Editing a Helical Minibinder Against Translation Initiation Factor IF-3

The target was translation initiation factor IF-3 from Candidatus Wirthbacteria, a protein that helps bacterial ribosomes begin translation. Its site comprised a loop running into a helix, together with a strand and its flanking loops.

Target sequence: MIKTKQRTNTDIRVPEVRLIDEKGVQLGVVPIAEALRIAEERGLDVVEVSPQAVPPVCKIQNYDKLRYERKKQEEKARKMTRKQELKEIRLTPNTGENDIQIKVNQARKFLEAGDKVSVSIKFMGREITHPQLGKDILQKVKDGLRNVAVVESAPMFERRKLFMIFKPALDEGKK

The starting binder had 72 residues and three helices: SRDALYDRLMEEYAQRIEQAFDELEAQGVDVEELFEELDEDDEDADNPEAQALDDKIQELYNQFYARMAALQ

In silico complex, binder last:
């Protein structure tokens, strides 16, 4: 998304530039100090758009990169809360009981760390005609997570996967 | 009981999915080859017939869950 860095404002170290204003009007060849003055009066930036020209071609425009980076840093400073992640635990309809318990323990650790967990069961081939196998596994996972999680999303079926989402129990009182 | 009704309805939709497979096979479609394409996760968009099978499966399961929600 961020484009290759172009020289802007004081990074432009040539004595003269061919200046194009924000409306596409050519202002001619001007000293770099004059280009900077004009841009500053308009609340805009000087961006070097053709550095290979002689003199280089510069355009007055709203330089979104600088504003974006400032805005992004301000948003980080406002968002002081810890970022909650969505972890994925994957199973199949053939997953054995011992392996189900291993996955439940993994999901428990994620939930205890404050993350959400998506538990998904991938059906292959004609397994899709036996949805009860997936439902049974999800029920076992739900039972194993009863004391640490609540269901955020009931079981959903999407593109041959049956999944549900758990979020941490509200832990003001894990009682 | 609701549990018995839930199980019977789930079995009904599983049979409707199987019937959809039987109808495709009666038309000469090789359903097992379509599953092989769908089961390869990174290239299933290349075959319109495989995508149509996946869409049909999705629609039937959406209907099942909508009916179960209406019964509660």

On the target, the first stretch included M124, G125, R126, I128, T129, P131, Q132 and K135, and the second ran from P155 to R160. All structures here, and every gain, loss or tie, came from calculation rather than experiment. Each trial edited the best design so far, called the reference, and was compared with it.

Trial 1 combined I17->L in binder helix 1 with E32->Q in helix 2. I17 had rested against target T129, and E32 had formed a salt bridge with target R126. With both edits in place, predicted binding rose. L17 reached target I128 as well as T129, while Q32 made no steady contact. Leucine's different branching may have suited this patch, although neither edit was tested alone. Both were carried forward into the new reference.

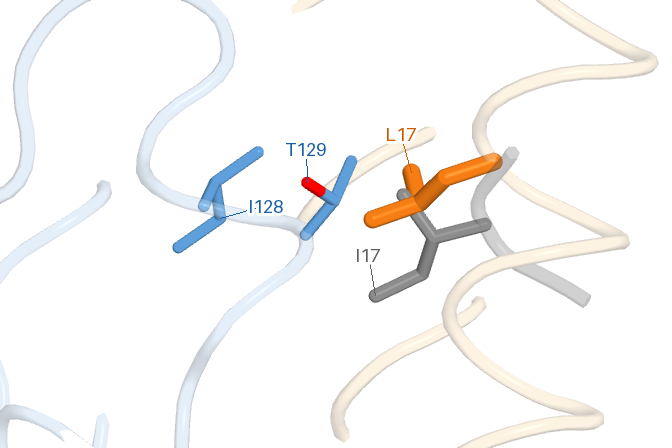
I17->L beside target I128 and T129, with the old side chain gray, the new one orange and target residues blue. Only one of the repeated predictions is pictured each time, with dashes for its possible hydrogen bonds; the description keeps to bonds found in a majority of the models.

Trial 2 made the edit Q58->A in helix 3. Q58 had lain against target F157 and hydrogen-bonded to the backbone of F157 and R159. With alanine there, the binder was predicted to grip the target far worse. No reliable bound arrangement emerged. A methyl side chain cannot form hydrogen bonds, so the edit probably removed an anchor to the target's exposed backbone.

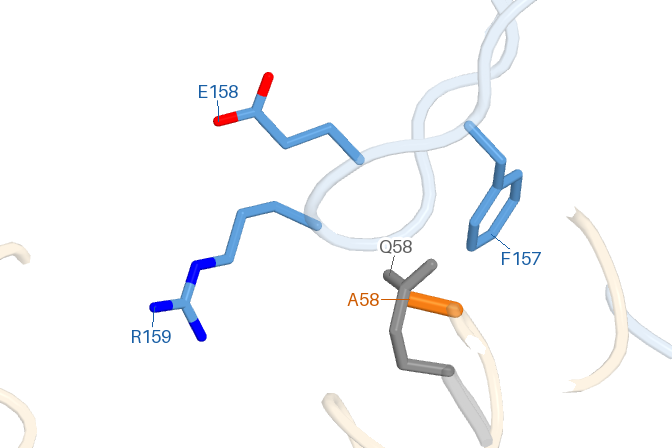
Q58->A beside target F157, E158 and R159.

Trial 3 paired Q58->A with Y61->P, also in helix 3. Q58 had bonded to the target backbone, and Y61 had leaned on target F157. This binder was expected to bind much less avidly than the reference. It shifted on the target, with A58 touching R159 and P61 touching F157. Proline tends to disrupt helices, but Q58->A had been very costly alone, so proline's share was unclear.

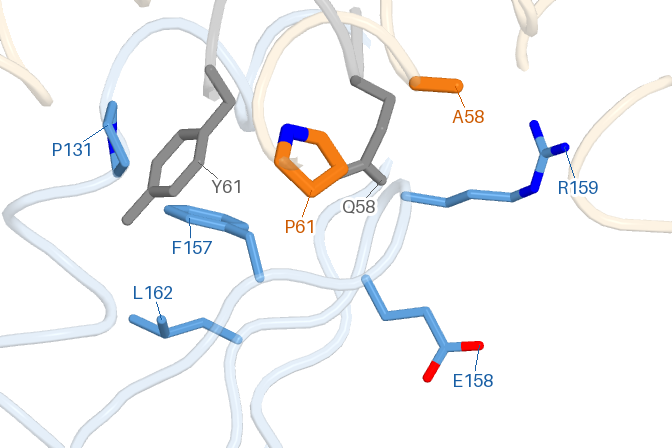
Q58->A and Y61->P with target P131, F157, E158, R159 and L162.

Trial 4 enlarged two aromatic residues through F21->Y in helix 1 and F35->W in helix 2. Both had contacted target R126, and F35 had also covered G125. In this variant, computed recognition of the target was far poorer. The binder had no dependable placement, leaving no new contacts to interpret. The added hydroxyl or the larger ring might have crowded the target loop, but their effects could not be separated.

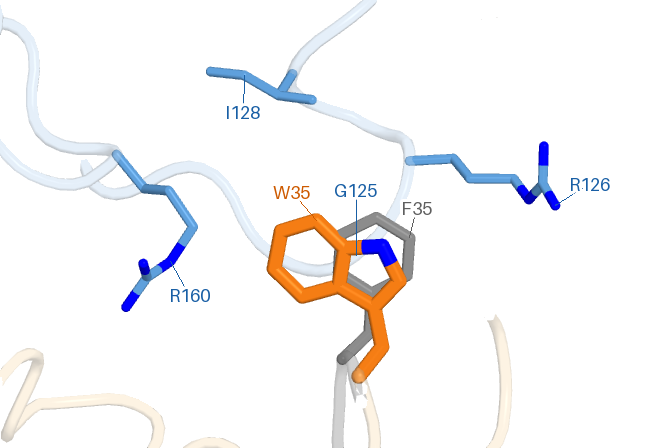
F35->W, with the variant laid onto the earlier design's pose, beside target G125, R126, I128 and R160.

Trial 5 introduced Y61->W, where the tyrosine had touched target F157. With tryptophan in place, modelled binding rose. W61 spanned target I128, P131 and F157 and hydrogen-bonded to the backbone of R159. Its broad ring, which carries an NH donor, seemed well suited to joining the two stretches of the site. In helix 1, binder D7 gained a salt bridge with target K135 and M10 gained contacts with K135 and F157, while Y6 and Y13 lost hydrogen bonds. This variant became the reference.

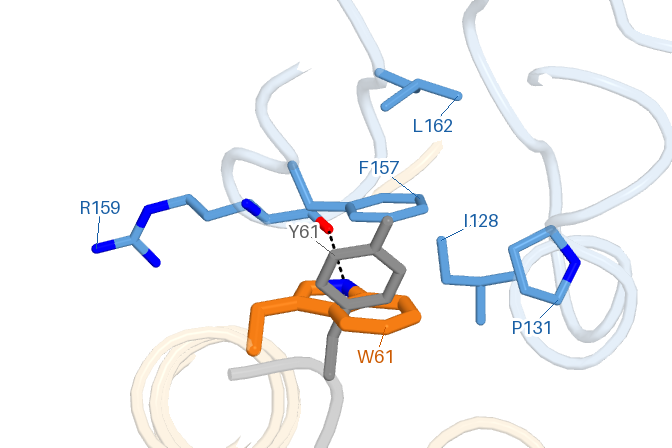
Y61->W among target I128, P131, F157, R159 and L162.

Trial 6 tested D54->T in helix 3. D54 had sat against target R159 and formed salt bridges with both R159 and R160. With threonine, the binder was computed to grip the target far worse. T54 made no lasting contact, and neighboring binder D55 lost its own salt bridge to R159. Removing a negative charge beside the paired arginines was the likely cause.

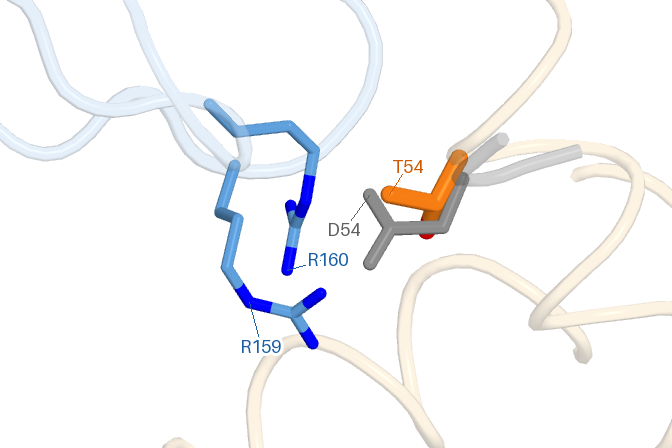
D54->T beside target R159 and R160.

Trial 7 replaced the same arginine-binding aspartate through D54->N, keeping nearly the same shape without the charge. The resulting binder was predicted to bind much less avidly than the reference. N54 hydrogen-bonded to target R160, but an amide could not reproduce the salt bridges. Together, the threonine and asparagine variants suggested that this position needed negative charge, and that polarity alone was insufficient.

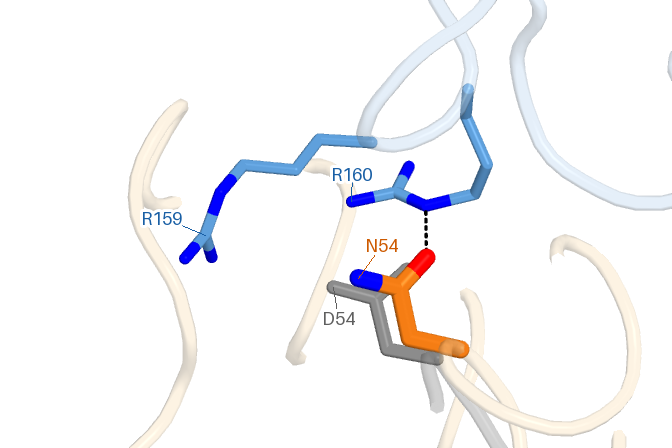
D54->N beside target R159 and R160.

Trial 8 made the edit F35->M, replacing the ring that had lain over target G125 and R126. In the methionine variant, predicted recognition was far poorer. M35 retained contact with G125 but not R126, and binder I57 lost contact with target R159 and R160. A flat ring can cover both a glycine backbone and part of an arginine, which a narrow, flexible chain apparently did less well.

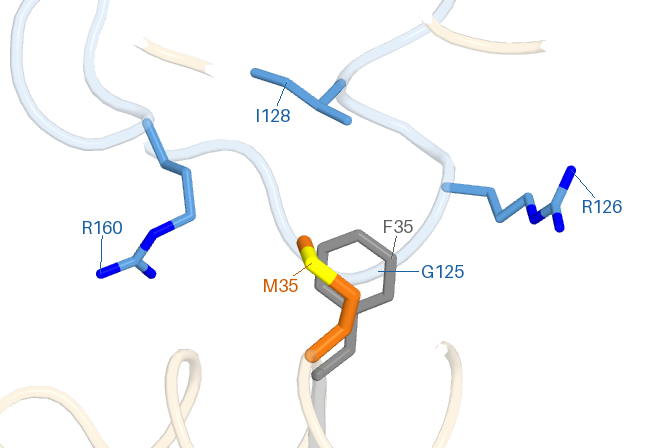
F35->M with target G125, R126, I128 and R160.

Trial 9 examined D7->N in helix 1, where the aspartate had paired with target K135. With asparagine in place, computed binding fell. N7 only grazed target Q132, and binder W61 lost its hydrogen bond to R159. The missing charge pair probably contributed, although the penalty was smaller than for the same substitution at position 54.

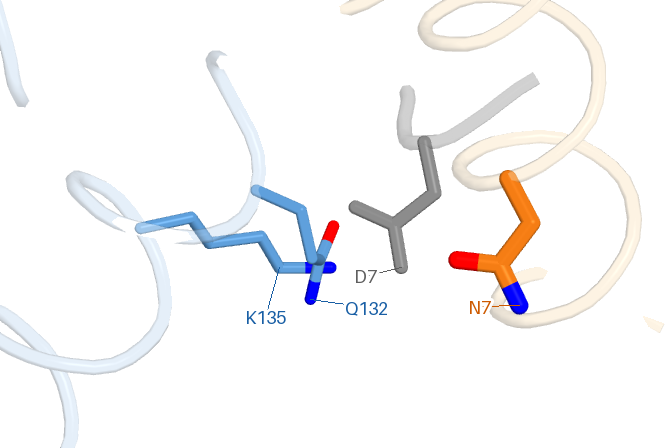
D7->N beside target Q132 and K135.

Trial 10 combined D54->Q with Q58->N. D54 had bridged target R159 and R160, while Q58 now lay against R159 and bonded to its backbone. With these edits, the binder was expected to grip the target far worse. Q54 touched R159 without any salt bridge, whereas N58 kept the backbone bond and contacted F157. The lost charge at position 54 could have explained the result, so the effect of shortening residue 58 remained unknown.

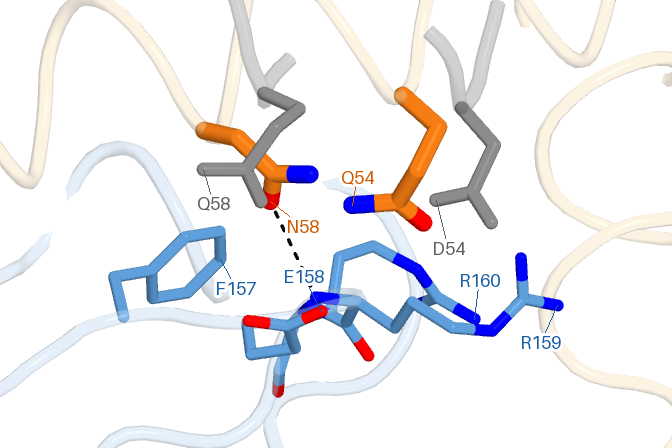
Q58->N and D54->Q with target F157, E158, R159 and R160.

Trial 11 changed Q58 alone through Q58->H, replacing the amide that had met target R159 and its backbone. The histidine binder was predicted to bind about as avidly as the reference. H58 preserved both the packing and the hydrogen bond. In contrast to alanine, histidine evidently offered enough reach and polarity to do glutamine's job. With no clear gain, the reference kept Q58.

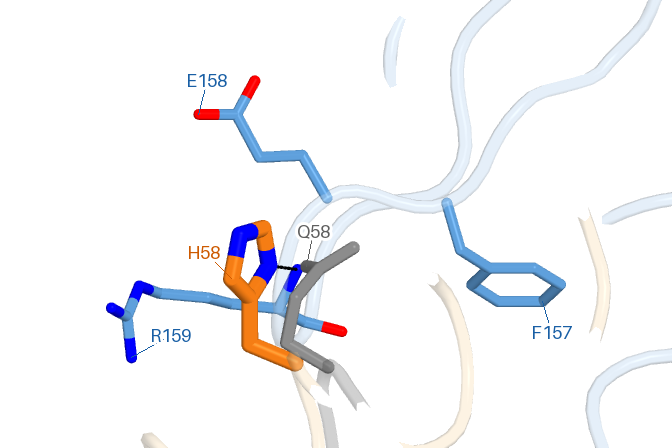
Q58->H beside target F157, E158 and R159.

Trial 12 joined L17->F with F35->S. In the reference, L17 only brushed target I128 and T129, while F35 covered G125 and R126. In the double variant, modelled recognition was poorer. F17 settled against I128 and T129, and S35 touched M124 and bonded to the G125 backbone, without contacting R126. The penalty was milder than for F35->M, perhaps because the serine's bond or the new ring at position 17 partly compensated.

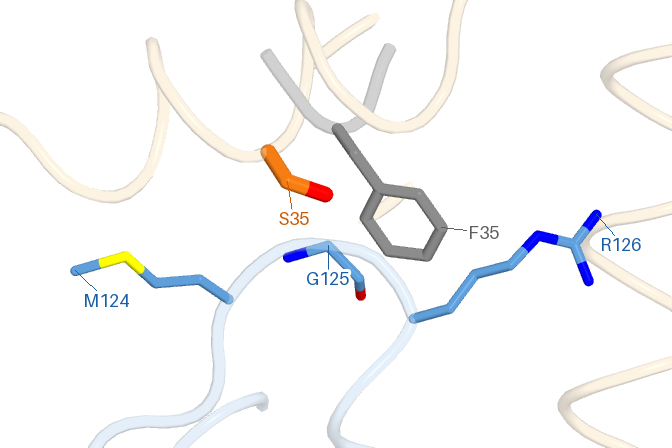
F35->S beside target M124, G125 and R126.

Trial 13 introduced L38->F in helix 2. L38 had rested on target R160 and hydrogen-bonded to it through the binder's backbone. With phenylalanine in place, predicted binding fell. F38 still touched R160, but the hydrogen bond disappeared. Binder F35 also lost target R126, and D39 lost M124 and G125, suggesting that the bulkier side chain disturbed the seating of helix 2.

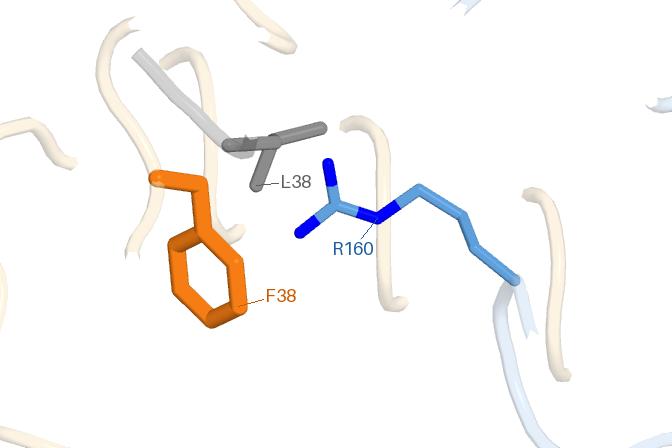
L38->F beside target R160.

Trial 14 paired L38->E with Q58->N, altering residues that had contacted target R160 and R159, respectively. With this pair, the binder was computed to grip the target far worse. No trustworthy complex was obtained. Glutamate might seem a natural partner for arginine, but it replaced a hydrophobic side chain in an already acidic part of the binder. Neither edit was isolated, so the cause stayed uncertain.

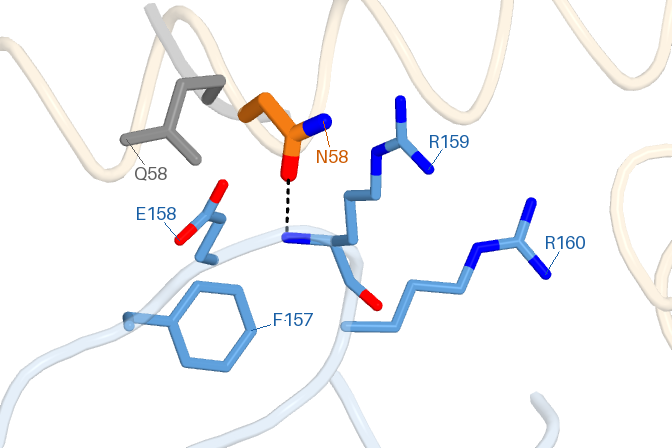
Q58->N with target F157, E158, R159 and R160.

Trial 15 tested Y65->W in helix 3. Y65 had lain along target M156 and F157 and hydrogen-bonded to the F157 backbone. The binder with tryptophan was expected to bind less avidly than the reference. W65 touched target L162 instead, and the salt bridge between binder D7 and target K135 vanished. Tyrosine's shape and terminal hydroxyl seemingly matched this strand better than the larger ring did.

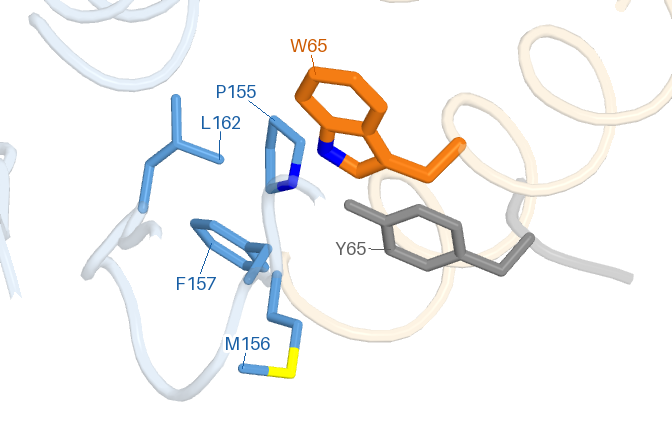
Y65->W with target P155, M156, F157 and L162.

Trial 16 made the edit Y6->F in helix 1, where the tyrosine had rested against target K135. In this variant, predicted recognition was better. F6 kept that contact and added target P155 and F157. Removing the hydroxyl probably let the ring settle onto this nonpolar patch without burying a polar group. The variant became the reference.

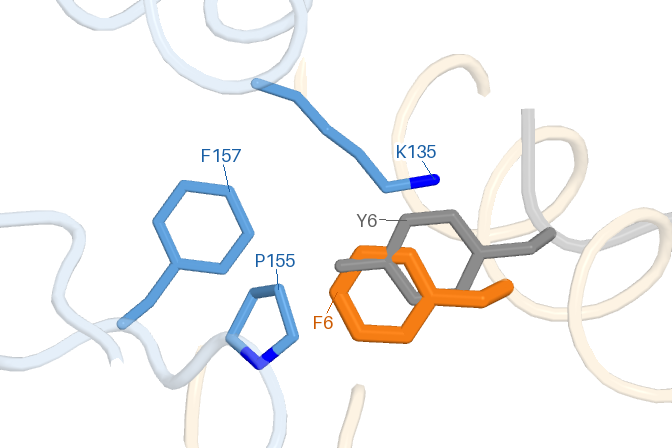
Y6->F beside target K135, P155 and F157.

Trial 17 combined A14->M in helix 1 with W61->N. A14 had fitted against target T129 and P131, while W61 had contacted I128, F157 and R159 and bonded to the R159 backbone. With both edits in place, modelled binding fell sharply. The binder shifted, M14 extended to F157, and N61 retained only F157. Binder F6 and D7 both lost target K135. Loss of the large ring was a plausible cause, although crowding by methionine could have contributed.

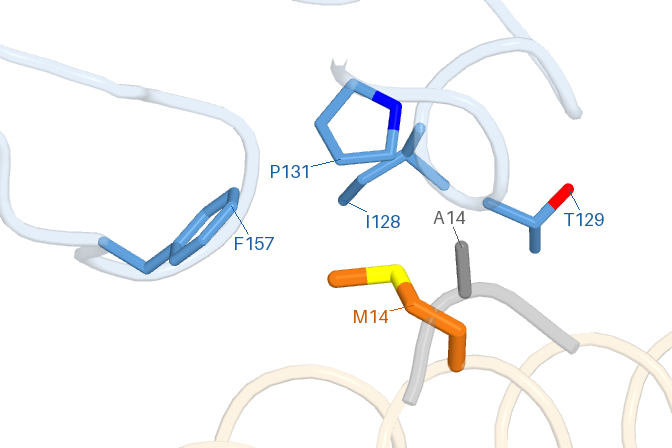
A14->M with target I128, T129, P131 and F157.

The best design overall came from trial 16 and carried Y6->F, I17->L, E32->Q and Y61->W. It was predicted to bind far better than the starting design, with a confidently modelled interface.

Final sequence: SRDALFDRLMEEYAQRLEQAFDELEAQGVDVQELFEELDEDDEDADNPEAQALDDKIQELWNQFYARMAALQ

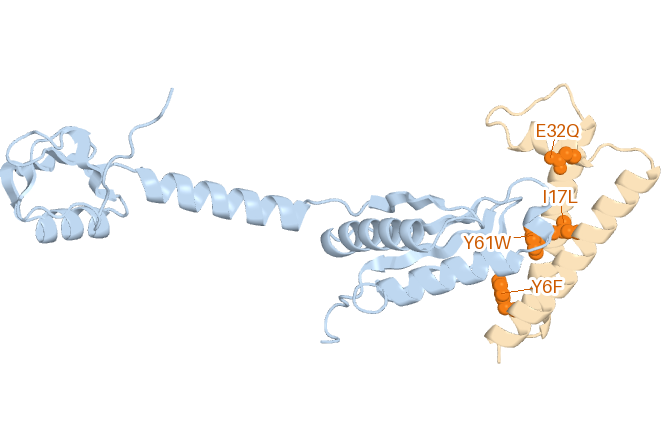
The final complex, with the target pale blue, the binder pale orange and side chains differing from the start shown as orange spheres.

The predictions favored a binder that covered the target's nonpolar center and met the surrounding basic residues with acids. Target I128, P131, P155 and F157 were best served by tryptophan at binder position 61 and phenylalanine at 6, accompanied by M10 and A14. Phenylalanine at 35 suited target G125 and R126, and leucine at 38 suited the position beside R160. Aspartate at 54, facing R159 and R160, was the clearest charge requirement, with a smaller contribution from D7 opposite K135. Binder D22, E25, D39 and D55 also formed salt bridges but were not tested. The backbone around target F157 and R159 called for hydrogen-bonding partners, namely glutamine or histidine at 58 and tyrosine at 65.

The predictions argued against neutralizing positions 54 or 7, trimming 58 to alanine, replacing the ring at 35, or enlarging 38 or 65. Extra bulk helped at 61, where it linked both stretches of the site, whereas at 38 and 65 it cost existing hydrogen bonds.